Mutations in a nanobody against a bacterial integrase SAM-like N-terminal domain-containing protein

The target was a bacterial integrase SAM-like N-terminal domain-containing protein: MNEQKQLSEVIDLWKIDKKQYVKKSSFSAYTLLIENHLLPNFGNKIAIEEADVQNFVFQKLETGLSHKTIKDILIVLKMILKFGAKNKWLQYTPFDIQFPTEREKHTIEVLTKSDQKK

The starting nanobody, numbered sequentially along its chain: QVQLQESGGGLVQAGGSLRLSCAASGRTVSDFTMGWFRQAPGTEREFVAAIIGFDGDTYYADSVKGRFTISIDKAKNTVYLQMNSLKPEDTAVYYCAANDLLLVSGPYDYWGQGTQVTVSS

Modelled complex:
Amino acid sequence: MNEQKQLSEVIDLWKIDKKQYVKKSSFSAYTLLIENHLLPNFGNKIAIEEADVQNFVFQKLETGLSHKTIKDILIVLKMILKFGAKNKWLQYTPFDIQFPTEREKHTIEVLTKSDQKK
Amino acid sequence: QVQLQESGGGLVQAGGSLRLSCAASGRTVSDFTMGWFRQAPGTEREFVAAIIGFDGDTYYADSVKGRFTISIDKAKNTVYLQMNSLKPEDTAVYYCAANDLLLVSGPYDYWGQGTQVTVSS
Repeated sequence: MNEQKQLSEVIDLWKIDKKQYVKKSSFSAYTLLIENHLLPNFGNKIAIEEADVQNFVFQKLETGLSHKTIKDILIVLKMILKFGAKNKWLQYTPFDIQFPTEREKHTIEVLTKSDQKK
Repeated sequence: QVQLQESGGGLVQAGGSLRLSCAASGRTVSDFTMGWFRQAPGTEREFVAAIIGFDGDTYYADSVKGRFTISIDKAKNTVYLQMNSLKPEDTAVYYCAANDLLLVSGPYDYWGQGTQVTVSS
């Protein structure tokens, strides 16, 4: 019989396990990503589907987060899900998440052409 | 805990290719996100590429996408940066780095000593 857990419960157990392997200052990086992004969006979920993660990525891109930051959030999510699946608390299927090609930051066709490189 | 040694730098003409190597010792590269950074004189160190050791996902700076490829050979515990279509602006000291948080952003706590790449026009 599987003992299902919400993601928030798996996160708590993952944190206890992970703290044994990382420095305190490095562990704060995980905590920020978890508290600002994973808990609010997934904390009460028992199952996390690829479509939900894809929608989350599009939503975060719209708020102005960089691809790099969002990819870090997904890395932490993956670690937690693998940990939960290893302990039979949830199921994990690897995600195939699409990131749109990043467009030019300079939205301006004003001037431009030759001197954008300094 | 882990020691990194770059090799493979040198002088190359624009349009040419080089492959950088980063040999790791002490721990397996699978435990880390491995990255390449570069620094030209008078500039800040900039991110080039990263690979996540346990799943092989890769990440590139926009300036090198399509030209550079990062890879891992787990049997040799070595990370590579294949650099194609080199341009003079790629001239820099290239550093191998590792972070054991597995994040692309870092922090990267382990660094090699760097290898010079010079691209002549």

All structures and binding outcomes here were computed, and none was measured experimentally.

Trial 1 put glycine in place of Leu103 and tryptophan in place of Asp109, both in the binder's CDR3. Leu103 had rested against target Tyr30, Leu33, Asp72 and Ile75, while Asp109 only grazed target Lys23 and Ser26. The variant underperformed in silico, and the starting sequence remained the working design. No reliable binding pose emerged. Losing the leucine's hydrophobic contacts was a likely cause, though the tryptophan may have contributed.

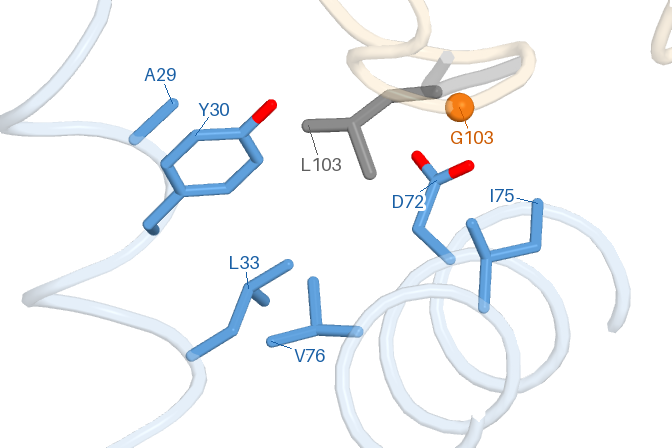
Glycine (new, orange) in place of Leu103 (old, gray), overlaid on the earlier pose, with target residues including Tyr30, Leu33 and Ile75 in blue. Dashes in these pictures mark polar contacts in a single prediction; only those that persist from model to model count as bonds in the text.

Trial 2 placed phenylalanine at CDR3 Leu102, which had touched target Met79, and glutamate at Asp109, beside target Lys23 and Ser26. The pair was predicted to improve binding and entered the working design. Phe102 only brushed target Ile75 and Met79, but Glu109 formed a salt bridge to Lys23 and a hydrogen bond to Ser26. Binder Phe54 and Tyr59 also gained contacts. Glutamate's longer reach may have helped, although neither mutation was tested alone.

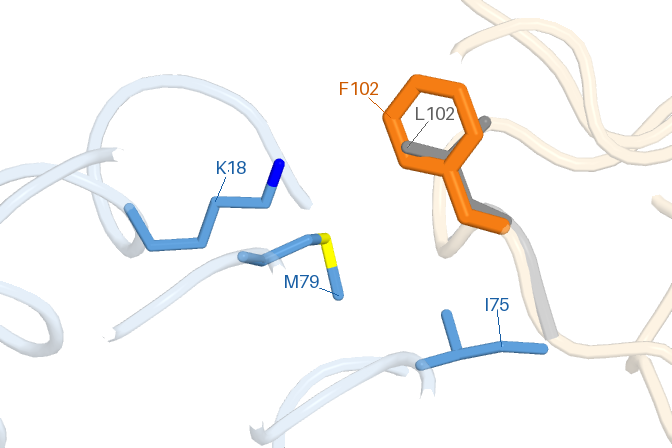
Phenylalanine in place of Leu102, with target Lys18, Ile75 and Met79.

Trial 3 introduced tryptophan in place of CDR2 Tyr59, which lay against target Lys68, and tyrosine in place of Leu103, which met target Tyr30, Leu33 and Asp72. It came out far behind in the prediction. The nanobody could not be placed with confidence, perhaps because the leucine's site could not accommodate a larger ring with a polar tip.

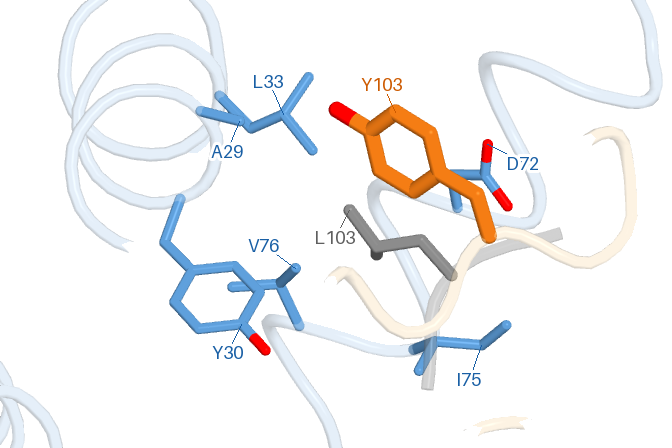
Tyrosine in place of Leu103, with target Tyr30, Leu33, Asp72 and Ile75.

In trial 4, tryptophan again replaced Tyr59 beside target Lys68, and asparagine replaced CDR3 Ser105, a hydrogen-bond partner of target Asp72. The combination was predicted to be roughly neutral and was not kept. Trp59 contacted target His67, Lys68 and Lys71, while Asn105 preserved the bonds to Asp72 and touched Lys68. This tolerance of tryptophan pointed to Tyr103 as the problem in trial 3.

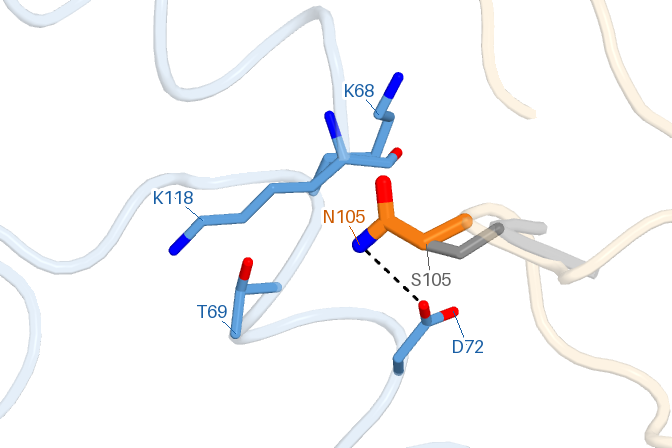
Asparagine in place of Ser105, with target Lys68, Thr69 and Asp72.

Trial 5 put arginines in place of Leu101 and Phe102 in CDR3. Leu101 had contacted target Val22, Ser26 and Tyr30, and Phe102 had skimmed target Ile75 and Met79. The mutations were predicted to be strongly deleterious. Arg101 kept the Ser26 contact and a backbone hydrogen bond to Tyr30, while Arg102 sat near target Lys18. Repulsion between Arg102 and that lysine, together with lost contacts, plausibly outweighed a new salt bridge from binder Asp100 to target Lys23.

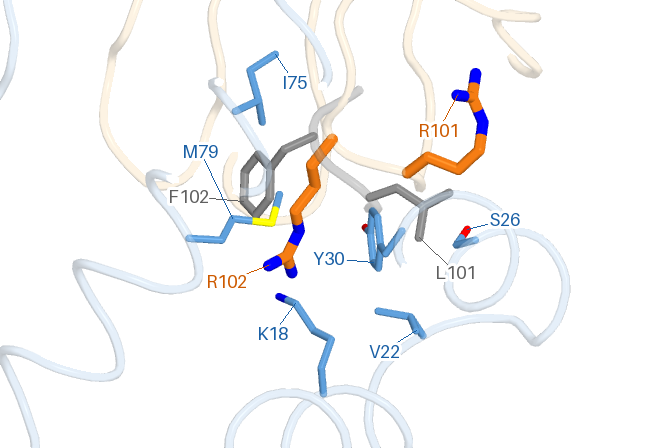
Arginines in place of Leu101 and Phe102, with target Lys18, Ser26, Tyr30 and Met79.

Trial 6 combined tyrosine in place of Leu103, which touched target Tyr30, Leu33 and Asp72, with alanine in place of Ser105, which bonded to Asp72. The variant underperformed badly in silico. It had no dependable pose, consistent with a poor fit for tyrosine, possibly compounded by removal of the serine hydroxyl.

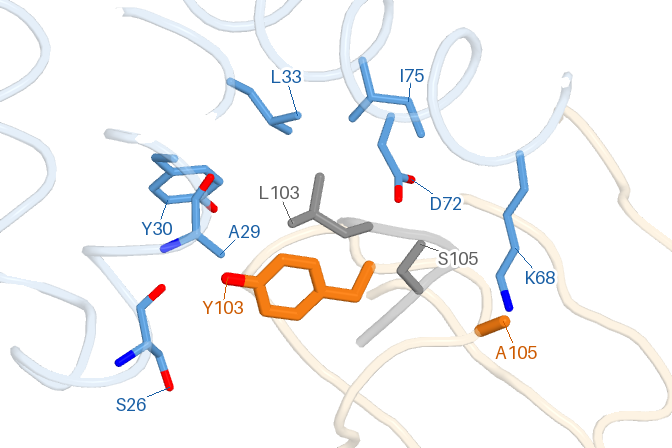
Tyrosine in place of Leu103 and alanine in place of Ser105, overlaid on the earlier pose, with target Tyr30, Leu33 and Asp72.

Trial 7 used asparagine in place of CDR3 Val104 and glycine in place of Ser105. Both old residues had made backbone hydrogen bonds to target Asp72, and the valine leaned on target Lys68. The pair was predicted to impair binding severely. The complex was too uncertain to read, but losing valine's nonpolar bulk while adding a flexible glycine may have loosened this stretch of loop.

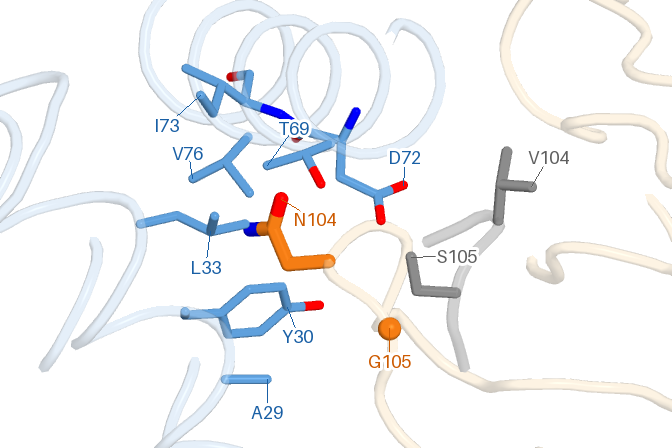
Asparagine in place of Val104 and glycine in place of Ser105, overlaid on the earlier pose, with target Tyr30, Thr69 and Asp72.

Trial 8 put lysine in place of Asp55 and phenylalanine in place of Asp57, in CDR2. Both aspartates had formed salt bridges with target Lys78, and Asp57 also with target Lys71. This variant fell far behind in the prediction. No convincing pose was found, probably because the mutations removed the acidic partners of these lysines and added a positive charge nearby.

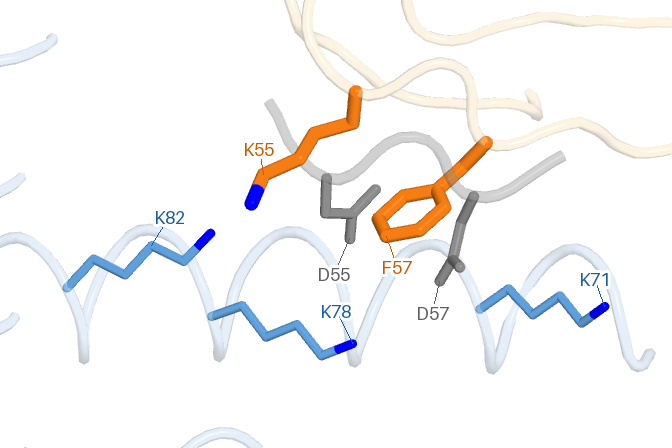
Lysine in place of Asp55 and phenylalanine in place of Asp57, with target Lys71, Lys78 and Lys82.

Trial 9 introduced leucine in place of Tyr59, next to target Lys68, and glutamate in place of CDR3 Asp100, which grazed target Lys18, Tyr21, Val22 and Tyr30. The variant outperformed the working design in silico and replaced it. Leu59 nestled against target His67, Lys68 and Lys71, and binder Thr58 gained a backbone hydrogen bond to Lys71. Glu100 made no lasting contact, so a better fit around position 59 seemed the likelier explanation, though it was not isolated.

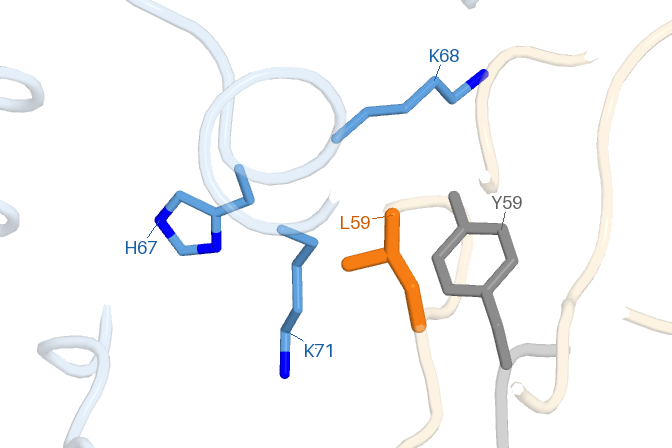
Leucine in place of Tyr59, with target His67, Lys68 and Lys71.

In trial 10, aspartate replaced Leu101, which lay on target Val22, Ser26 and Tyr30, and glycine replaced Ser105, the partner of target Asp72. Together they were predicted to be harmful. Asp101 made hydrogen bonds to Ser26 and Tyr30 but lost Val22, and Gly105 retained only the backbone bond to Asp72. The new polar contacts apparently did not repay these losses.

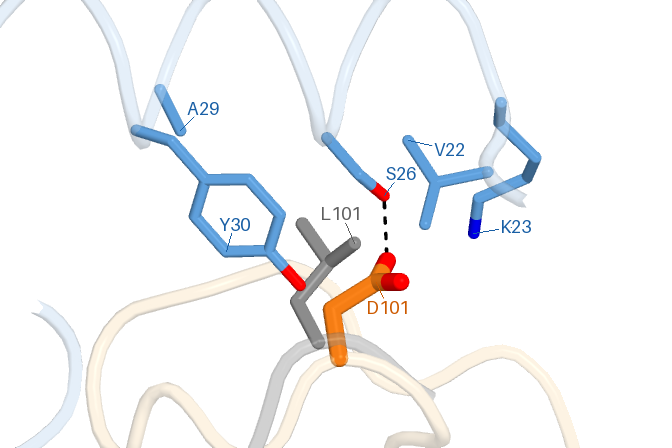
Aspartate in place of Leu101, with target Val22, Ser26 and Tyr30.

Trial 11 put serine in place of Asp55, which paired with target Lys78, and lysine in place of CDR3 Pro107, which had no persistent target contact. The predicted effect was strongly deleterious. With no trustworthy pose, either the missing salt bridge or the loss of proline's constraint on the loop could have been responsible.

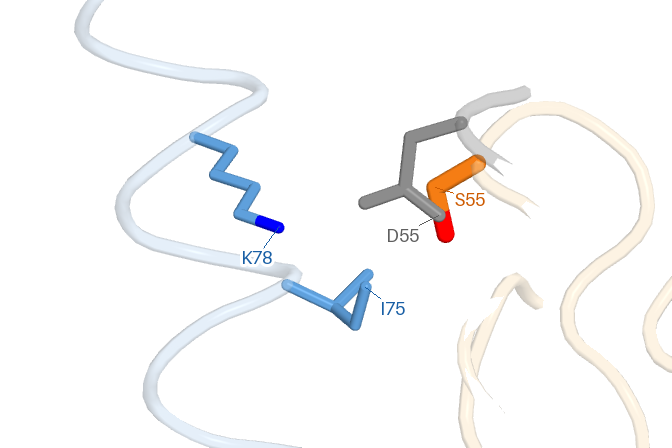
Serine in place of Asp55, with target Ile75 and Lys78.

Trial 12 placed aspartate at Leu59, which contacted target His67, Lys68 and Lys71, and tryptophan at Phe102, which lightly touched target Ile75 and Met79. In silico, it underperformed by a wide margin. Trp102 rested on Met79, while Asp59 gave up the leucine's packing and formed a salt bridge to Lys71 as binder Asp57 lost its own. The aspartate may merely have taken its neighbor's partner.

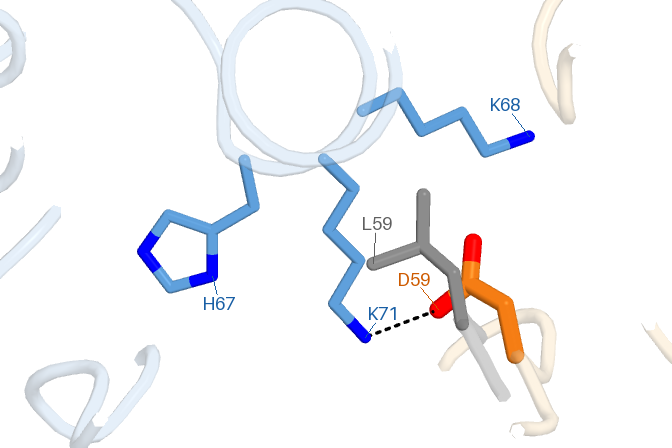
Aspartate in place of Leu59, with target His67, Lys68 and Lys71.

Trial 13 used arginine in place of Leu101, which met target Val22, Ser26 and Tyr30, and glutamate in place of Phe102, at the edge of target Ile75 and Met79. It came out ahead in the prediction and became the working design. Arg101 lay against Ser26 and Tyr30, keeping the backbone bond to Tyr30, and Glu102 contacted Met79. These contacts did not clearly explain the gain. The contrast with trial 5 suggested that an acid suited the neighborhood of target Lys18 better than a base, although the backgrounds differed.

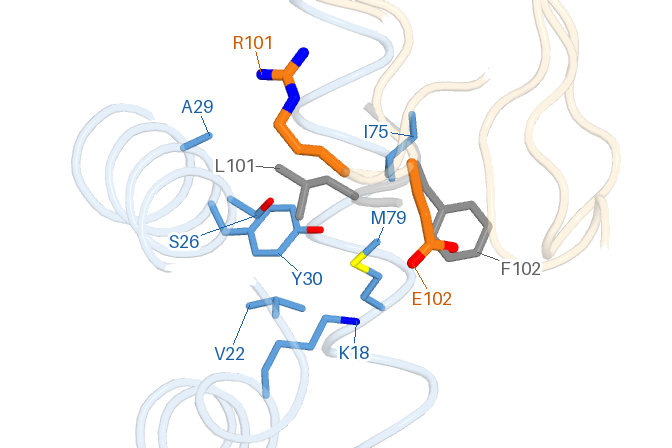
Arginine in place of Leu101 and glutamate in place of Phe102, with target Lys18, Ser26, Tyr30 and Met79.

Trial 14 put tyrosine in place of Leu59, which touched target His67, Lys68 and Lys71, and aspartate in place of Arg101, which touched target Ser26 and Tyr30. The pair was predicted to be very harmful. Tyr59 now lay on target Lys71 and Ile75, and Asp101 bonded to Ser26 but kept only its backbone link to Tyr30. Binder Asp57 and Thr58 lost their bonds to Lys71, and binder Val104 left Lys68, suggesting disruption across both loops.

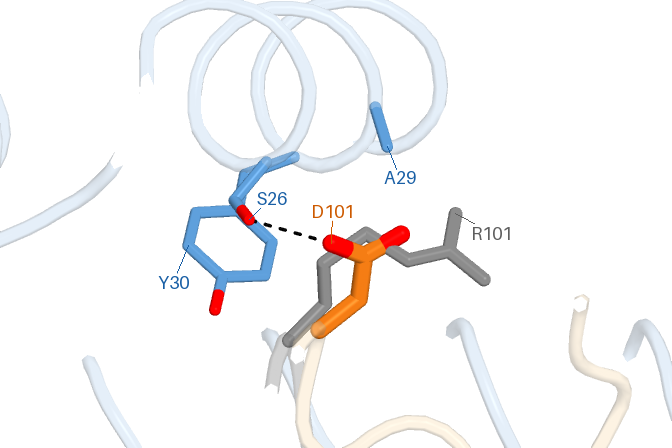
Aspartate in place of Arg101, with target Ser26, Ala29 and Tyr30.

Trial 15 introduced tyrosine in place of Glu100, which had no stable target contact, and glutamate in place of Leu103, which sat against target Tyr30, Asp72 and Ile75. The prediction put it far behind. It yielded no credible pose, and a negative charge in a largely hydrophobic site beside Asp72 was the likelier cause.

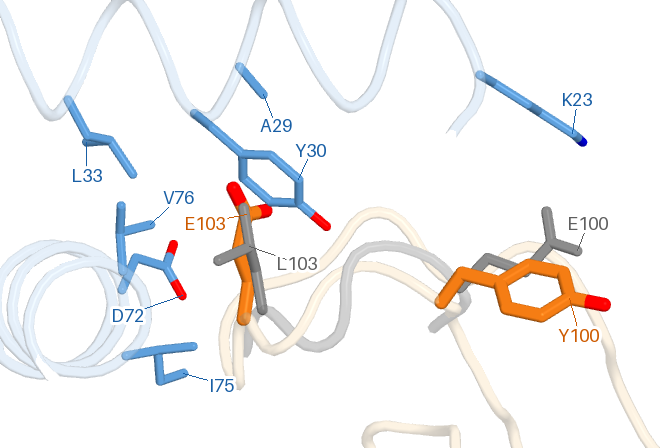
Tyrosine in place of Glu100 and glutamate in place of Leu103, overlaid on the earlier pose, with target Lys23, Tyr30, Asp72 and Ile75.

In trial 16, tyrosine replaced Asp57 and aspartate replaced Thr58. These CDR2 residues had held target Lys71 through a salt bridge and a backbone hydrogen bond, respectively. The mutations were predicted to impair binding greatly. Tyr57 still touched Lys71, but both bonds vanished and binder Leu59 lost target His67. Aromatic packing seemed a poor substitute for those polar interactions.

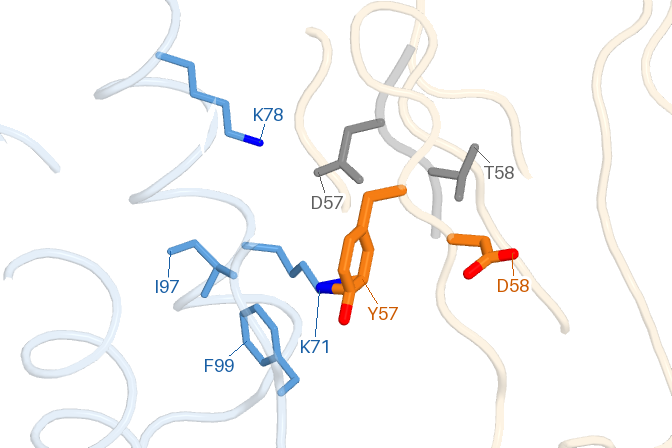
Tyrosine in place of Asp57 and aspartate in place of Thr58, with target Lys71 and Lys78.

Trial 17 put aspartate in place of Glu100, still without a steady partner, and phenylalanine in place of Ser105, which bonded to target Asp72. The variant underperformed heavily in silico, and its placement was uncertain. Earlier working designs had carried Asp100, so the bulky ring, unable to replace the serine's side-chain hydrogen bond, was the more probable cause.

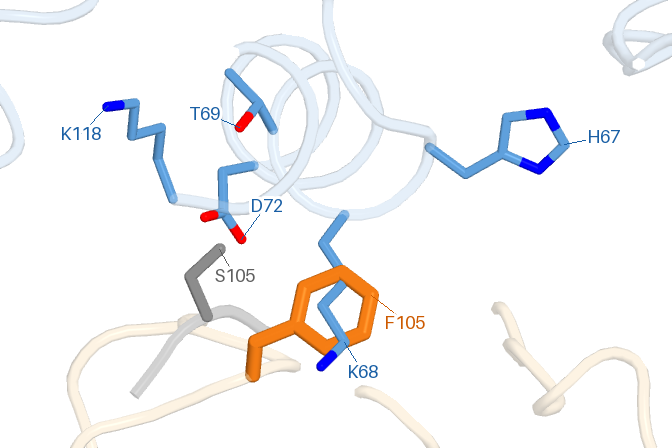
Phenylalanine in place of Ser105, overlaid on the earlier pose, with target Lys68, Thr69 and Asp72.

The best design overall came from trial 13 and differed from the start by Leu59, Glu100, Arg101, Glu102 and Glu109. It came out far ahead of the starting nanobody in the prediction, with a confidently modelled interface.

Its sequence: QVQLQESGGGLVQAGGSLRLSCAASGRTVSDFTMGWFRQAPGTEREFVAAIIGFDGDTLYADSVKGRFTISIDKAKNTVYLQMNSLKPEDTAVYYCAANERELVSGPYEYWGQGTQVTVSS

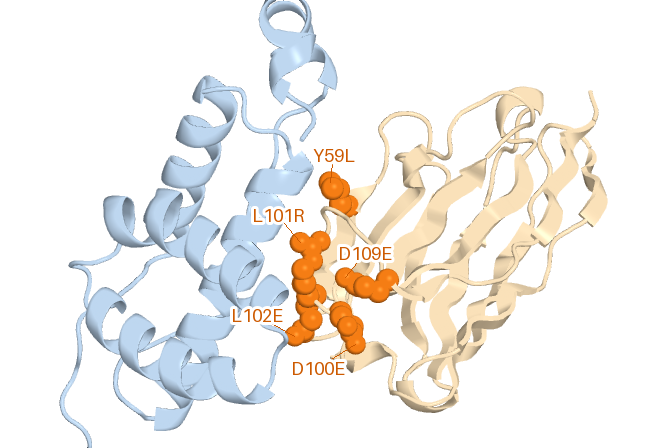
The final complex, with the target in pale blue, the binder in pale orange and side chains that differ from the start as orange spheres.

In CDR3, the predictions favored a medium-sized aliphatic residue, Leu103, against target Tyr30, Asp72 and Ile75, followed by Val104 and a small polar residue at 105, both hydrogen-bonded to Asp72. Position 101 did best with leucine or arginine lying along target Ser26 and Tyr30, the arginine when paired with binder Glu102 on target Met79. In CDR2, they favored aspartates at 55 and 57 facing target Lys78 and Lys71, the Thr58 backbone bonded to Lys71, and leucine at 59 against target His67, Lys68 and Lys71. Binder Ile52 and Phe54 covered target Ile75 but were never varied.

The predictions disfavored variants with glycine, tyrosine or glutamate at binder position 103, no hydrogen-bonding side chain at 105, aspartate at 59 or 101, arginine at 102, or loss of the acids at 55 or 57. Because mutations always came in pairs, each of these preferences remained an inference.